The surface that this nanobody covered on Mycoplasma inorganic pyrophosphatase was rich in aspartate and glutamate, spread over strands and loops, with a stretch of helix alongside. Every structure and effect described here came from computer prediction, and none was confirmed in the laboratory.

Target: MENKLKVVLEISKNSRLKYEVDKESGKLVLDRVLFGSNVYPQNYGYIEKTLDHDGDPLDVLIISNESLLPGSVIPTRILGAMKMIDSGDRDTKLIGVVDVDVRYKSFQKLADIPEALLNEIKDFFSNYKKLENKEVEVQEFVDLEEAMKILAECKDLFKKSHY

Starting nanobody: QVQLQESGGGLEQPGGSLRLSCATSGVDYDVKKIGWYRQAPGKQRELVATFLGEKVELYADFVEGRFTISRDNAKNTVYLQMNGLRPEDTAVYYCHAKFRRYRRRYSEGYWGQGTQVTVSS

A model of the two together, with the target as the first chain:
Amino acid sequence: MENKLKVVLEISKNSRLKYEVDKESGKLVLDRVLFGSNVYPQNYGYIEKTLDHDGDPLDVLIISNESLLPGSVIPTRILGAMKMIDSGDRDTKLIGVVDVDVRYKSFQKLADIPEALLNEIKDFFSNYKKLENKEVEVQEFVDLEEAMKILAECKDLFKKSHY
Amino acid sequence: QVQLQESGGGLEQPGGSLRLSCATSGVDYDVKKIGWYRQAPGKQRELVATFLGEKVELYADFVEGRFTISRDNAKNTVYLQMNGLRPEDTAVYYCHAKFRRYRRRYSEGYWGQGTQVTVSS
Repeated sequence: MENKLKVVLEISKNSRLKYEVDKESGKLVLDRVLFGSNVYPQNYGYIEKTLDHDGDPLDVLIISNESLLPGSVIPTRILGAMKMIDSGDRDTKLIGVVDVDVRYKSFQKLADIPEALLNEIKDFFSNYKKLENKEVEVQEFVDLEEAMKILAECKDLFKKSHY
Repeated sequence: QVQLQESGGGLEQPGGSLRLSCATSGVDYDVKKIGWYRQAPGKQRELVATFLGEKVELYADFVEGRFTISRDNAKNTVYLQMNGLRPEDTAVYYCHAKFRRYRRRYSEGYWGQGTQVTVSS
């Protein structure tokens, strides 16, 4: 299955600013400034026409040295996923790299990502909602095969929920 | 402005039945996800049964066919029919709903206050 896809960016690497594109105006709106002192360790966005078990589109962390522009569409190559439970619901973050960056051309699987970087991502998501008094459990990283199964499930859930 | 009101809890004998109701109000938009969760003393909150969109998403394994989630869209109410009650079903049962904010793509989650279910002889 093709592991290259387009991600709509919402939060830049090293930012606490969450942007959304307003559906009616087409303009980029600052949805919120996230709580706490920590910033997102990597670029963060979502995949259109997907639905995860938390009722929202499937999210993606995009590994890059660059802080990407919110509202832009990023060609992304998926390498795996991080499973989470958020307030009792499954909440999955796909993990990928910028597909149009030659520096990441050799990244084909999660093991190609420095372990310290993956640990930083896990630590961030384990703690980022503490000030909101919300329960988050980061579970495990899974490989590309499992990530692509999760993506397929989320595409199917989207189609079924919109019948 | 969104409000969730649970009702129908109470004391019941093992093998008995209860029907929980969750009435929603203050919502101008379709519910993205709604369902029942429970929390027993000393335990983390756990999923019982959920709708994702208009369809039943899943039942927790411990339900073992004893509970049925249903809804009445005309009344904006979701039900949990609980049959074959066991002492281990004793918990506070919470309704949780996610609604999409107008002109946003992400939904917001809201919890009810909970209703106590106690199963003992």

Residues are numbered sequentially along each chain, without an antibody numbering scheme. Swaps were always in the binder, and each mutant was built on and compared with the current lead, initially the starting nanobody.

## Mutant 1: position 102

Tyr102→Gln, in CDR3, had a neutral predicted effect and was not kept. The tyrosine had hydrogen-bonded to target Glu24, whereas glutamine found no lasting partner, so that bond appeared dispensable.

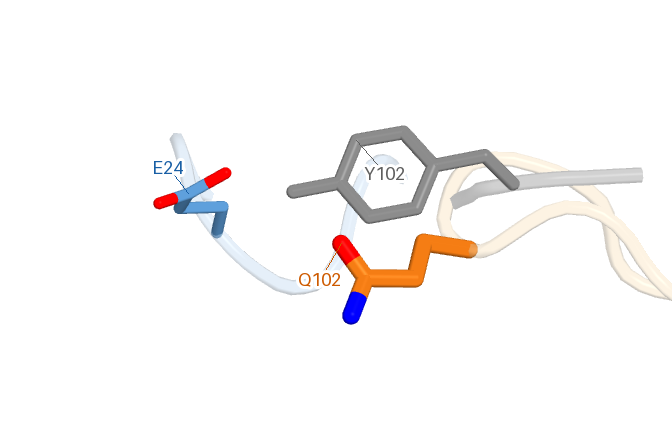
Tyr102→Gln near target Glu24, with the old side chain gray, the new one orange and target residues blue. Here and below, any dashes link polar atoms that lie close in one sampled model; the text counts only contacts that most of the models share.

## Mutant 2: position 33

The predicted effect of Lys33→Tyr, in CDR1, was positive, making this the current lead. Tyrosine gave up lysine's salt bridge to target Asp89, kept the hydrogen bond to the His53 backbone and lay against Asp54 and Gly55. The binder also shifted: its framework gained backbone hydrogen bonds with target Gly88, while its Lys98 lost a salt bridge to target Asp56. The benefit may have come from either the local fit or the new seating.

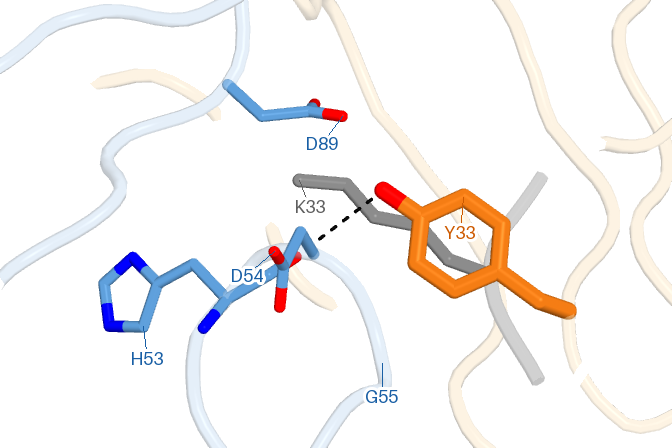
Lys33→Tyr with target His53, Asp54, Gly55 and Asp89.

## Mutant 3: position 33

Tyr33→Leu made no real predicted difference, and tyrosine stayed. Leucine still rested against target Asp54 but lost the His53 backbone bond and the Gly55 contact as the pose moved again. Neither the ring nor its hydroxyl seemed essential.

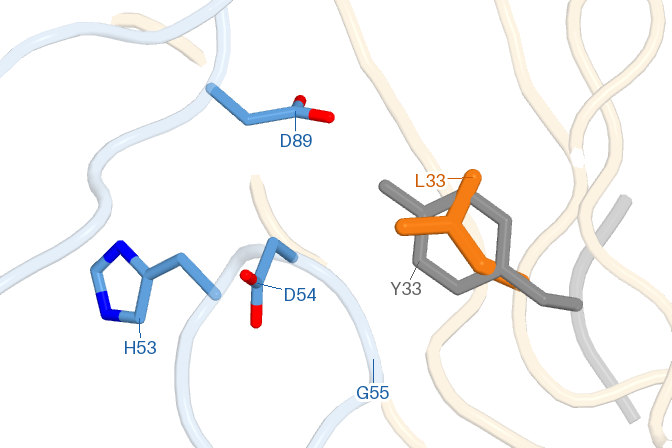
Tyr33→Leu with target His53, Asp54, Gly55 and Asp89.

## Mutant 4: positions 104 and 106

Together, Arg104→Asn and Tyr106→Arg in CDR3 had a negative predicted effect and were dropped. Asn104 hydrogen-bonded to target Asp31, where arginine had only grazed Glu20. Arg106, however, merely brushed target Lys18 and Glu20, forfeiting tyrosine's contact with Gly55 and hydrogen bond to Tyr163. Those losses may have mattered, though the swaps could not be separated.

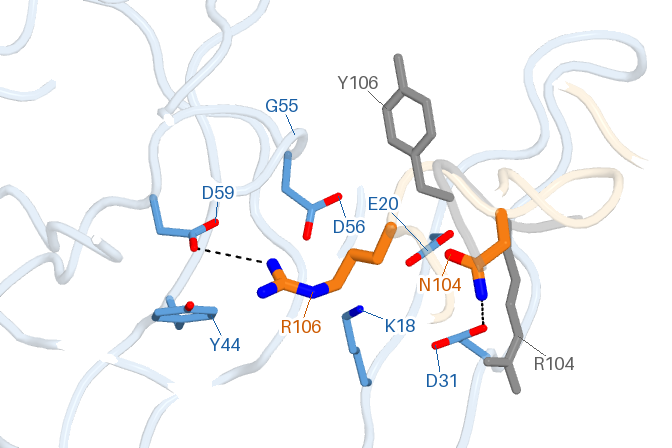
Arg104→Asn and Tyr106→Arg among target residues including Lys18, Glu20, Asp31 and Gly55.

## Mutant 5: positions 29 and 33

Pairing Tyr29→Ser with Tyr33→Leu in CDR1 gave a positive predicted effect, and both entered the current lead. Leu33 again retained only the contact with target Asp54. Since that swap alone had been neutral, the gain pointed to Ser29, by itself or in combination. Neither tyrosine nor serine at 29 held on to the target, so the contacts left the improvement unexplained.

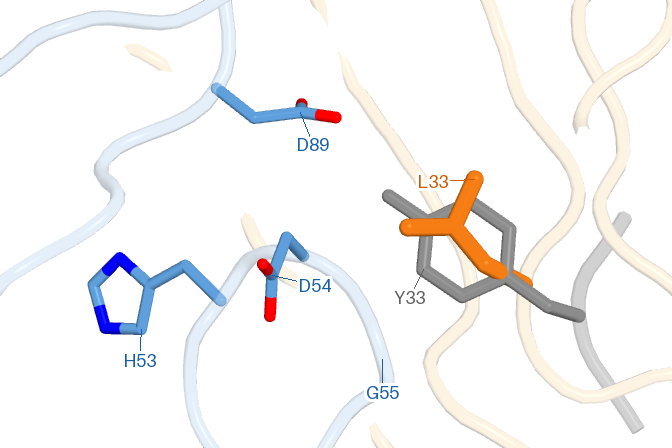
Tyr33→Leu with target His53, Asp54, Gly55 and Asp89.

## Mutant 6: positions 58, 98 and 104

For Leu58→Ser in CDR2 with Lys98→Arg and Arg104→Tyr in CDR3, the predicted effect was strongly negative. In the current lead, Leu58 touched target His53, Lys98 bonded to the Asp54 backbone and paired with Asp56, and Arg104 paired with Asp31. The discarded mutant could not be placed reliably on the target, and no single swap could be blamed.

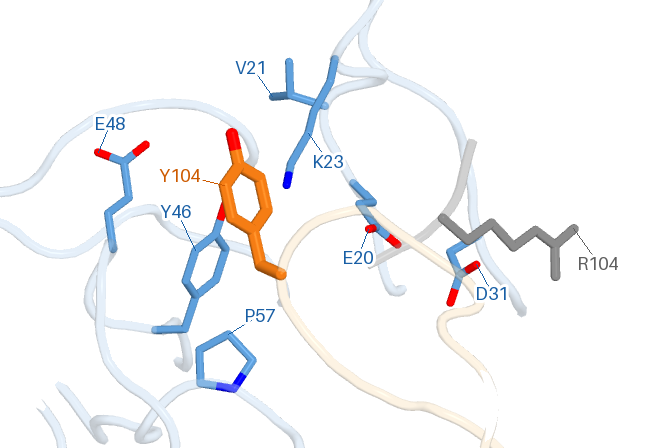
Arg104→Tyr, with the mutant laid onto the earlier pose, near target residues including Glu20, Asp31 and Tyr46.

## Mutant 7: position 98

Lys98→Glu had a strongly negative predicted effect and was rejected. No trustworthy binding pose emerged. Lysine had offered its positive amine to the backbone of target Asp54 and the carboxylate of Asp56; glutamate could replace neither interaction and was probably repelled by this acidic loop.

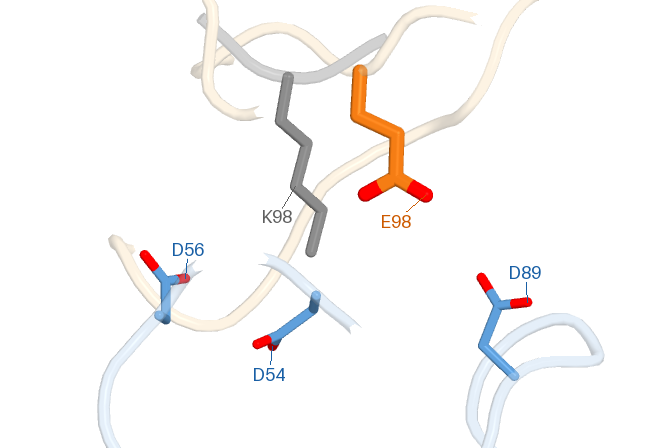
Lys98→Glu with target Asp54, Asp56 and Asp89.

## Mutant 8: positions 52 and 104

A negative predicted effect followed Leu52→Gln in CDR2 with Arg104→Asn, leaving the current lead unchanged. In a shifted pose, Gln52 traded leucine's fit against target Leu51 and His53 for a hydrogen bond to the Asp52 backbone and contact with Leu157. Asn104 lost the salt bridge to target Asp31 and gained nothing. Either change could have been costly.

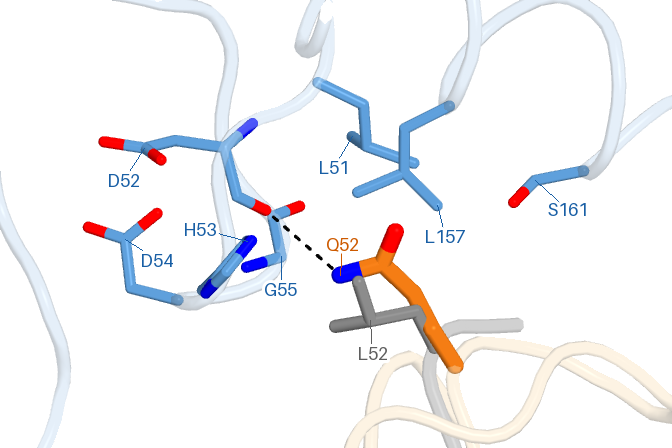
Leu52→Gln near target Leu51, Asp52, His53 and Leu157.

## Mutant 9: positions 32 and 52

Lys32→Asn in CDR1 was combined with Leu52→Gln; the predicted effect was negative, and neither was kept. Asn32 exchanged a salt bridge with target Asp56 for a hydrogen bond to the Gly55 backbone. Gln52 bonded to the target's His53 backbone and touched Leu157, but left Leu51. The new hydrogen bonds apparently did not repay the lost charge pairing and nonpolar contact.

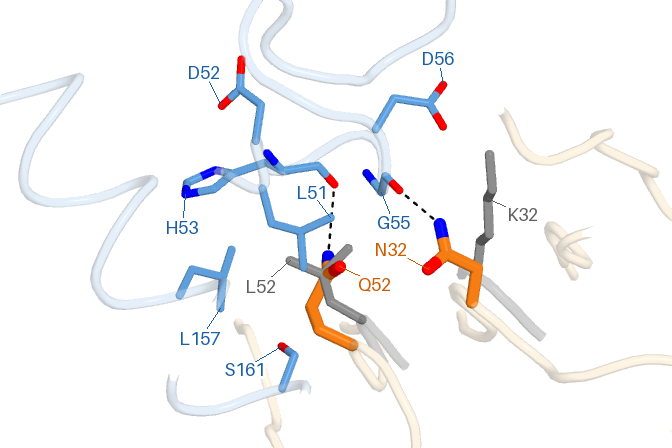
Lys32→Asn and Leu52→Gln near target Leu51, His53, Gly55 and Asp56.

## Mutant 10: position 106

With Tyr106→Ser, the predicted effect was positive, and serine joined the current lead. Tyrosine had lain against target Glu10, Lys18 and Asp56, hydrogen-bonding to Glu10. Serine instead bonded to Glu20, through both side chain and backbone, and to Asp31. Binder Arg103 also gained a backbone hydrogen bond with target Lys23, suggesting that the smaller residue let CDR3 settle more snugly.

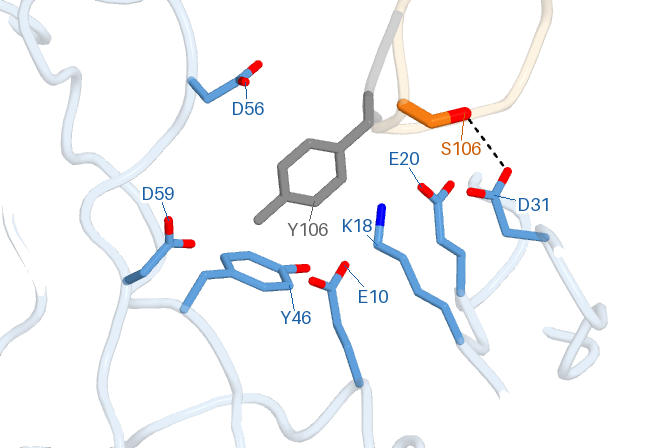
Tyr106→Ser among target residues including Glu10, Lys18, Glu20 and Asp31.

## Mutant 11: positions 53 and 103

Gly53→Lys in CDR2 and Arg103→Gly in CDR3 were set aside after a negative predicted effect. Glycine 53 had just skimmed target Tyr163; lysine reached Leu51 but brought its charge near the likewise positive Lys23. Gly103 lost all of arginine's hold on target Asp22, Lys23 and Glu24, including the Glu24 salt bridge. Repulsion and lost anchoring were both plausible causes.

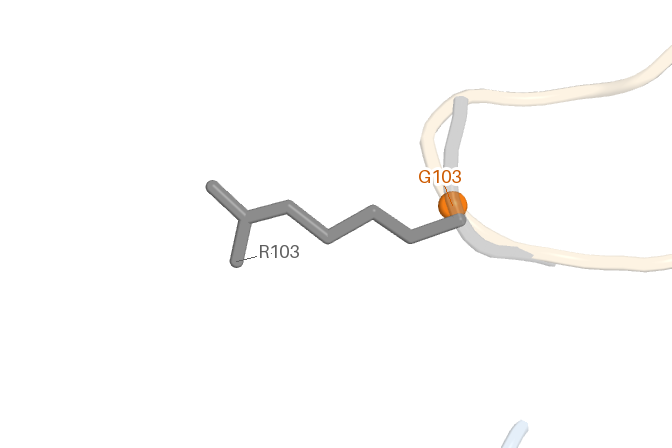
Arg103→Gly, with the old binder laid onto the new pose and no target residue close enough to draw.

## Mutant 12: positions 28, 33 and 56

Asp28→Ile and Leu33→Gln in CDR1, with Val56→Ile in CDR2, produced a positive predicted effect, and all were carried into the current lead. Gln33 kept the contact with target Asp54 and restored the His53 backbone bond. Ile56, longer than valine, reached Leu157 on the target helix as well as Lys160 and Ser161. Position 28 had no stable contact before or after, though removing an acid may have suited this acidic target. The credit could not be divided.

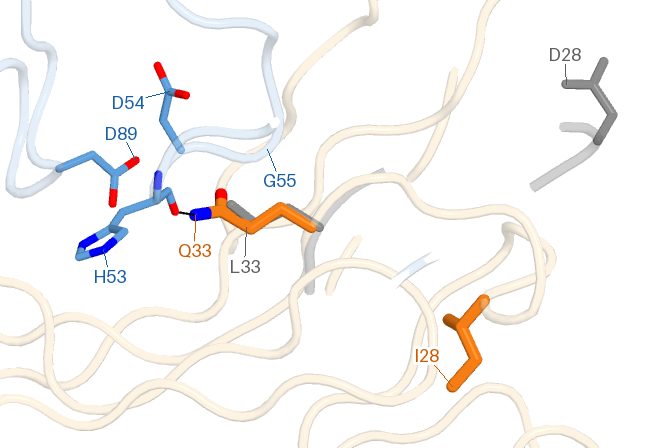
Leu33→Gln and Asp28→Ile, shown with target His53, Asp54, Gly55 and Asp89.

## Mutant 13: position 52

On its own, Leu52→Gln had a negative predicted effect, so leucine remained. Glutamine bonded to the backbone of target His53 but no longer nestled against Leu51 and His53. Binder Gln33 and Ile56 also lost touch with target Asp54 and Leu157, respectively. Leucine probably supplied a nonpolar fit that supported its neighbors too.

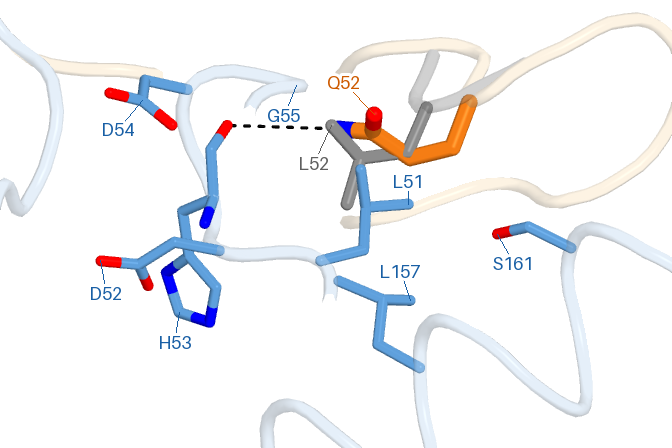
Leu52→Gln near target Leu51, His53, Asp54 and Leu157.

## Mutant 14: position 101

The predicted effect was negative for Arg101→Thr in CDR3, which was not adopted. Arginine had formed a salt bridge with target Asp31, while the short, neutral threonine made no persistent contact. Binder Arg103 took over Asp31 but abandoned target Asp22 and Glu24, so the loop seemingly filled one gap by opening another.

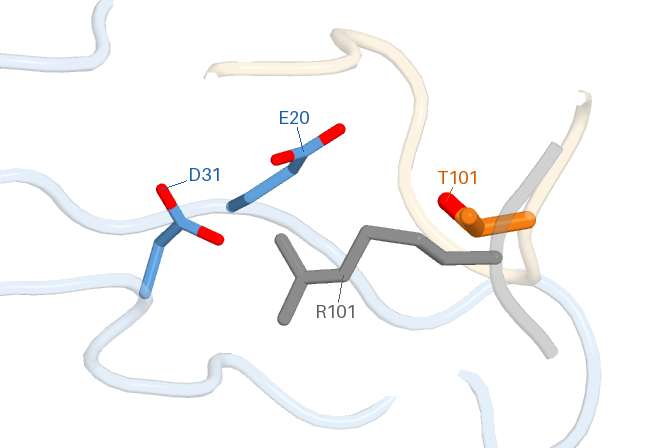
Arg101→Thr with target Glu20 and Asp31.

## Mutant 15: position 55

Lys55→Asn, in CDR2, was predicted to have essentially no effect, and lysine was retained. The hydrogen bond simply moved from the backbone of target Tyr163 to that of Lys160. With no salt bridge at stake, a neutral polar side chain appeared sufficient.

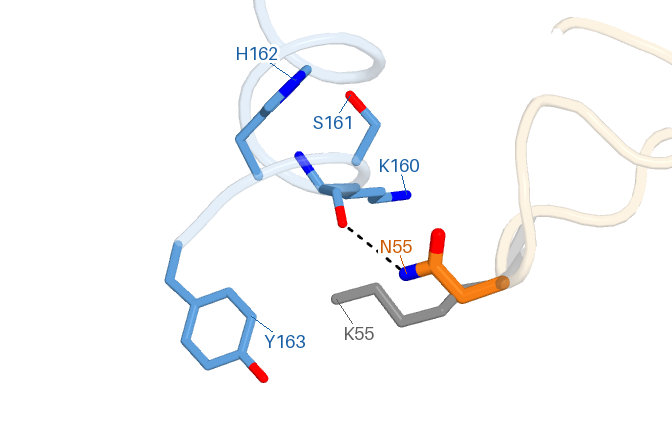
Lys55→Asn beside target Lys160, Ser161, His162 and Tyr163.

## Mutant 16: positions 52 and 106

Leu52→Gln plus Ser106→His carried a strongly negative predicted effect and went no further. Gln52 again swapped nonpolar contact for a bond to the target's His53 backbone. His106 hydrogen-bonded to target Lys18 and Glu20 but lacked serine's backbone bond to Glu20. The drop exceeded that of Leu52→Gln alone, suggesting that the bulkier histidine added a cost.

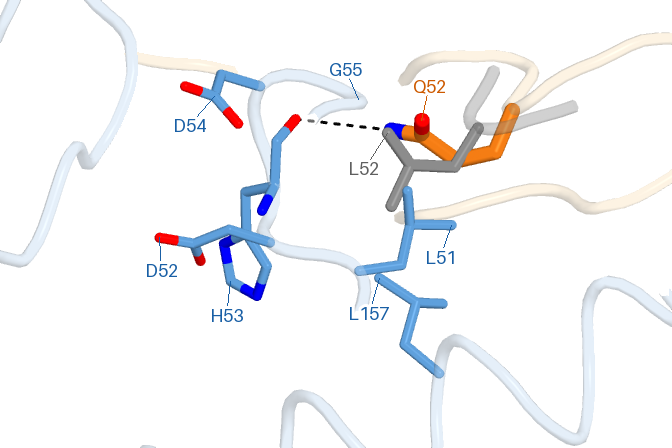
Leu52→Gln near target Leu51, His53, Asp54 and Leu157.

## Mutant 17: position 106

Ser106→Gly came out negative in predicted effect, and serine stayed. Glycine preserved the backbone hydrogen bond to target Glu20 but had no hydroxyl for the side-chain bond. Small size alone was apparently not enough, and glycine may also have loosened the loop.

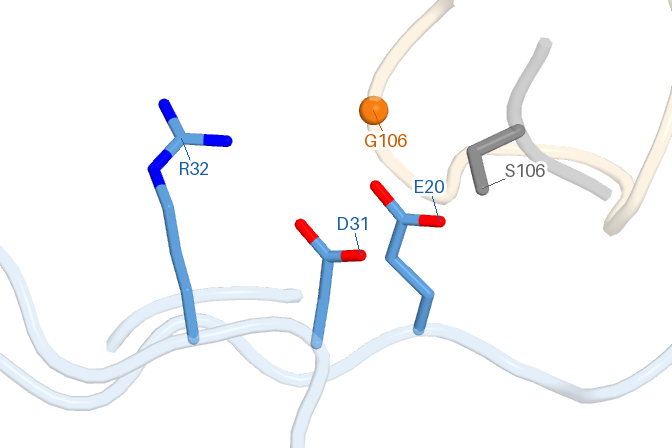
Ser106→Gly, with the old binder laid onto the new pose, near target Glu20, Asp31 and Arg32.

## Mutant 18: position 32

The predicted effect of Lys32→Ser was strongly negative, and it was rejected. Serine touched target Gly55 but lost the salt bridge to Asp56. CDR3 contacts changed as well, with binder Arg103 releasing target Glu24 and binder Ser106 losing its backbone bond to target Glu20. The lysine may therefore have helped position the wider interface.

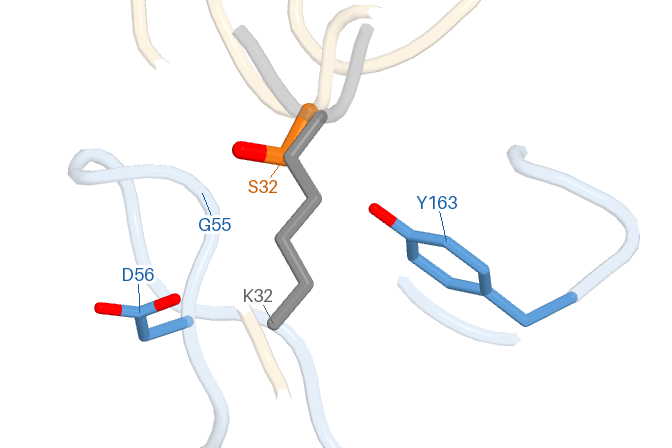
Lys32→Ser with target Gly55, Asp56 and Tyr163.

## What the predictions favored

The best design was mutant 12, which differed from the start by Asp28→Ile, Tyr29→Ser, Lys33→Gln, Val56→Ile and Tyr106→Ser. Its predicted interface was confidently placed and far better than the original.

Final nanobody: QVQLQESGGGLEQPGGSLRLSCATSGVISDVKQIGWYRQAPGKQRELVATFLGEKIELYADFVEGRFTISRDNAKNTVYLQMNGLRPEDTAVYYCHAKFRRYRRRSSEGYWGQGTQVTVSS

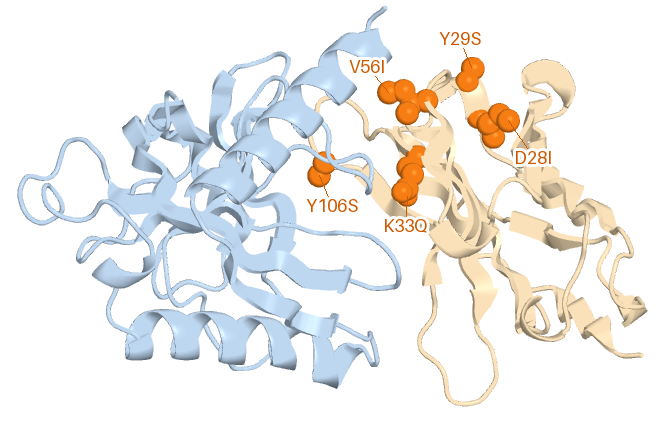
The whole final complex, with the target pale blue, the binder pale orange and side chains that differ from the start as orange spheres.

Above all, the predictions favored positive side chains placed against particular target acids. Single swaps supported binder Lys32 and Lys98 at target Asp56, and binder Arg101 at target Asp31. Binder Arg103, Arg104 and Arg105 extended the pattern to target Asp22, Glu24, Glu20, Asp31 and Glu10, although none was changed alone.

Elsewhere they favored fit: leucine at binder 52 against target Leu51 and His53, a small hydroxyl-bearing residue at binder 106 beside target Glu20, and an uncharged side chain at binder 33 against target Asp54. Isoleucine at binder 56 along the target helix and serine at binder 29 had support only in combinations, while binder positions 55 and 102 tolerated asparagine and glutamine, respectively.

The changes to avoid, by these predictions, were an acid at binder 98, loss of charge at 32 or 101, glutamine at 52, and either bulk or glycine at 106.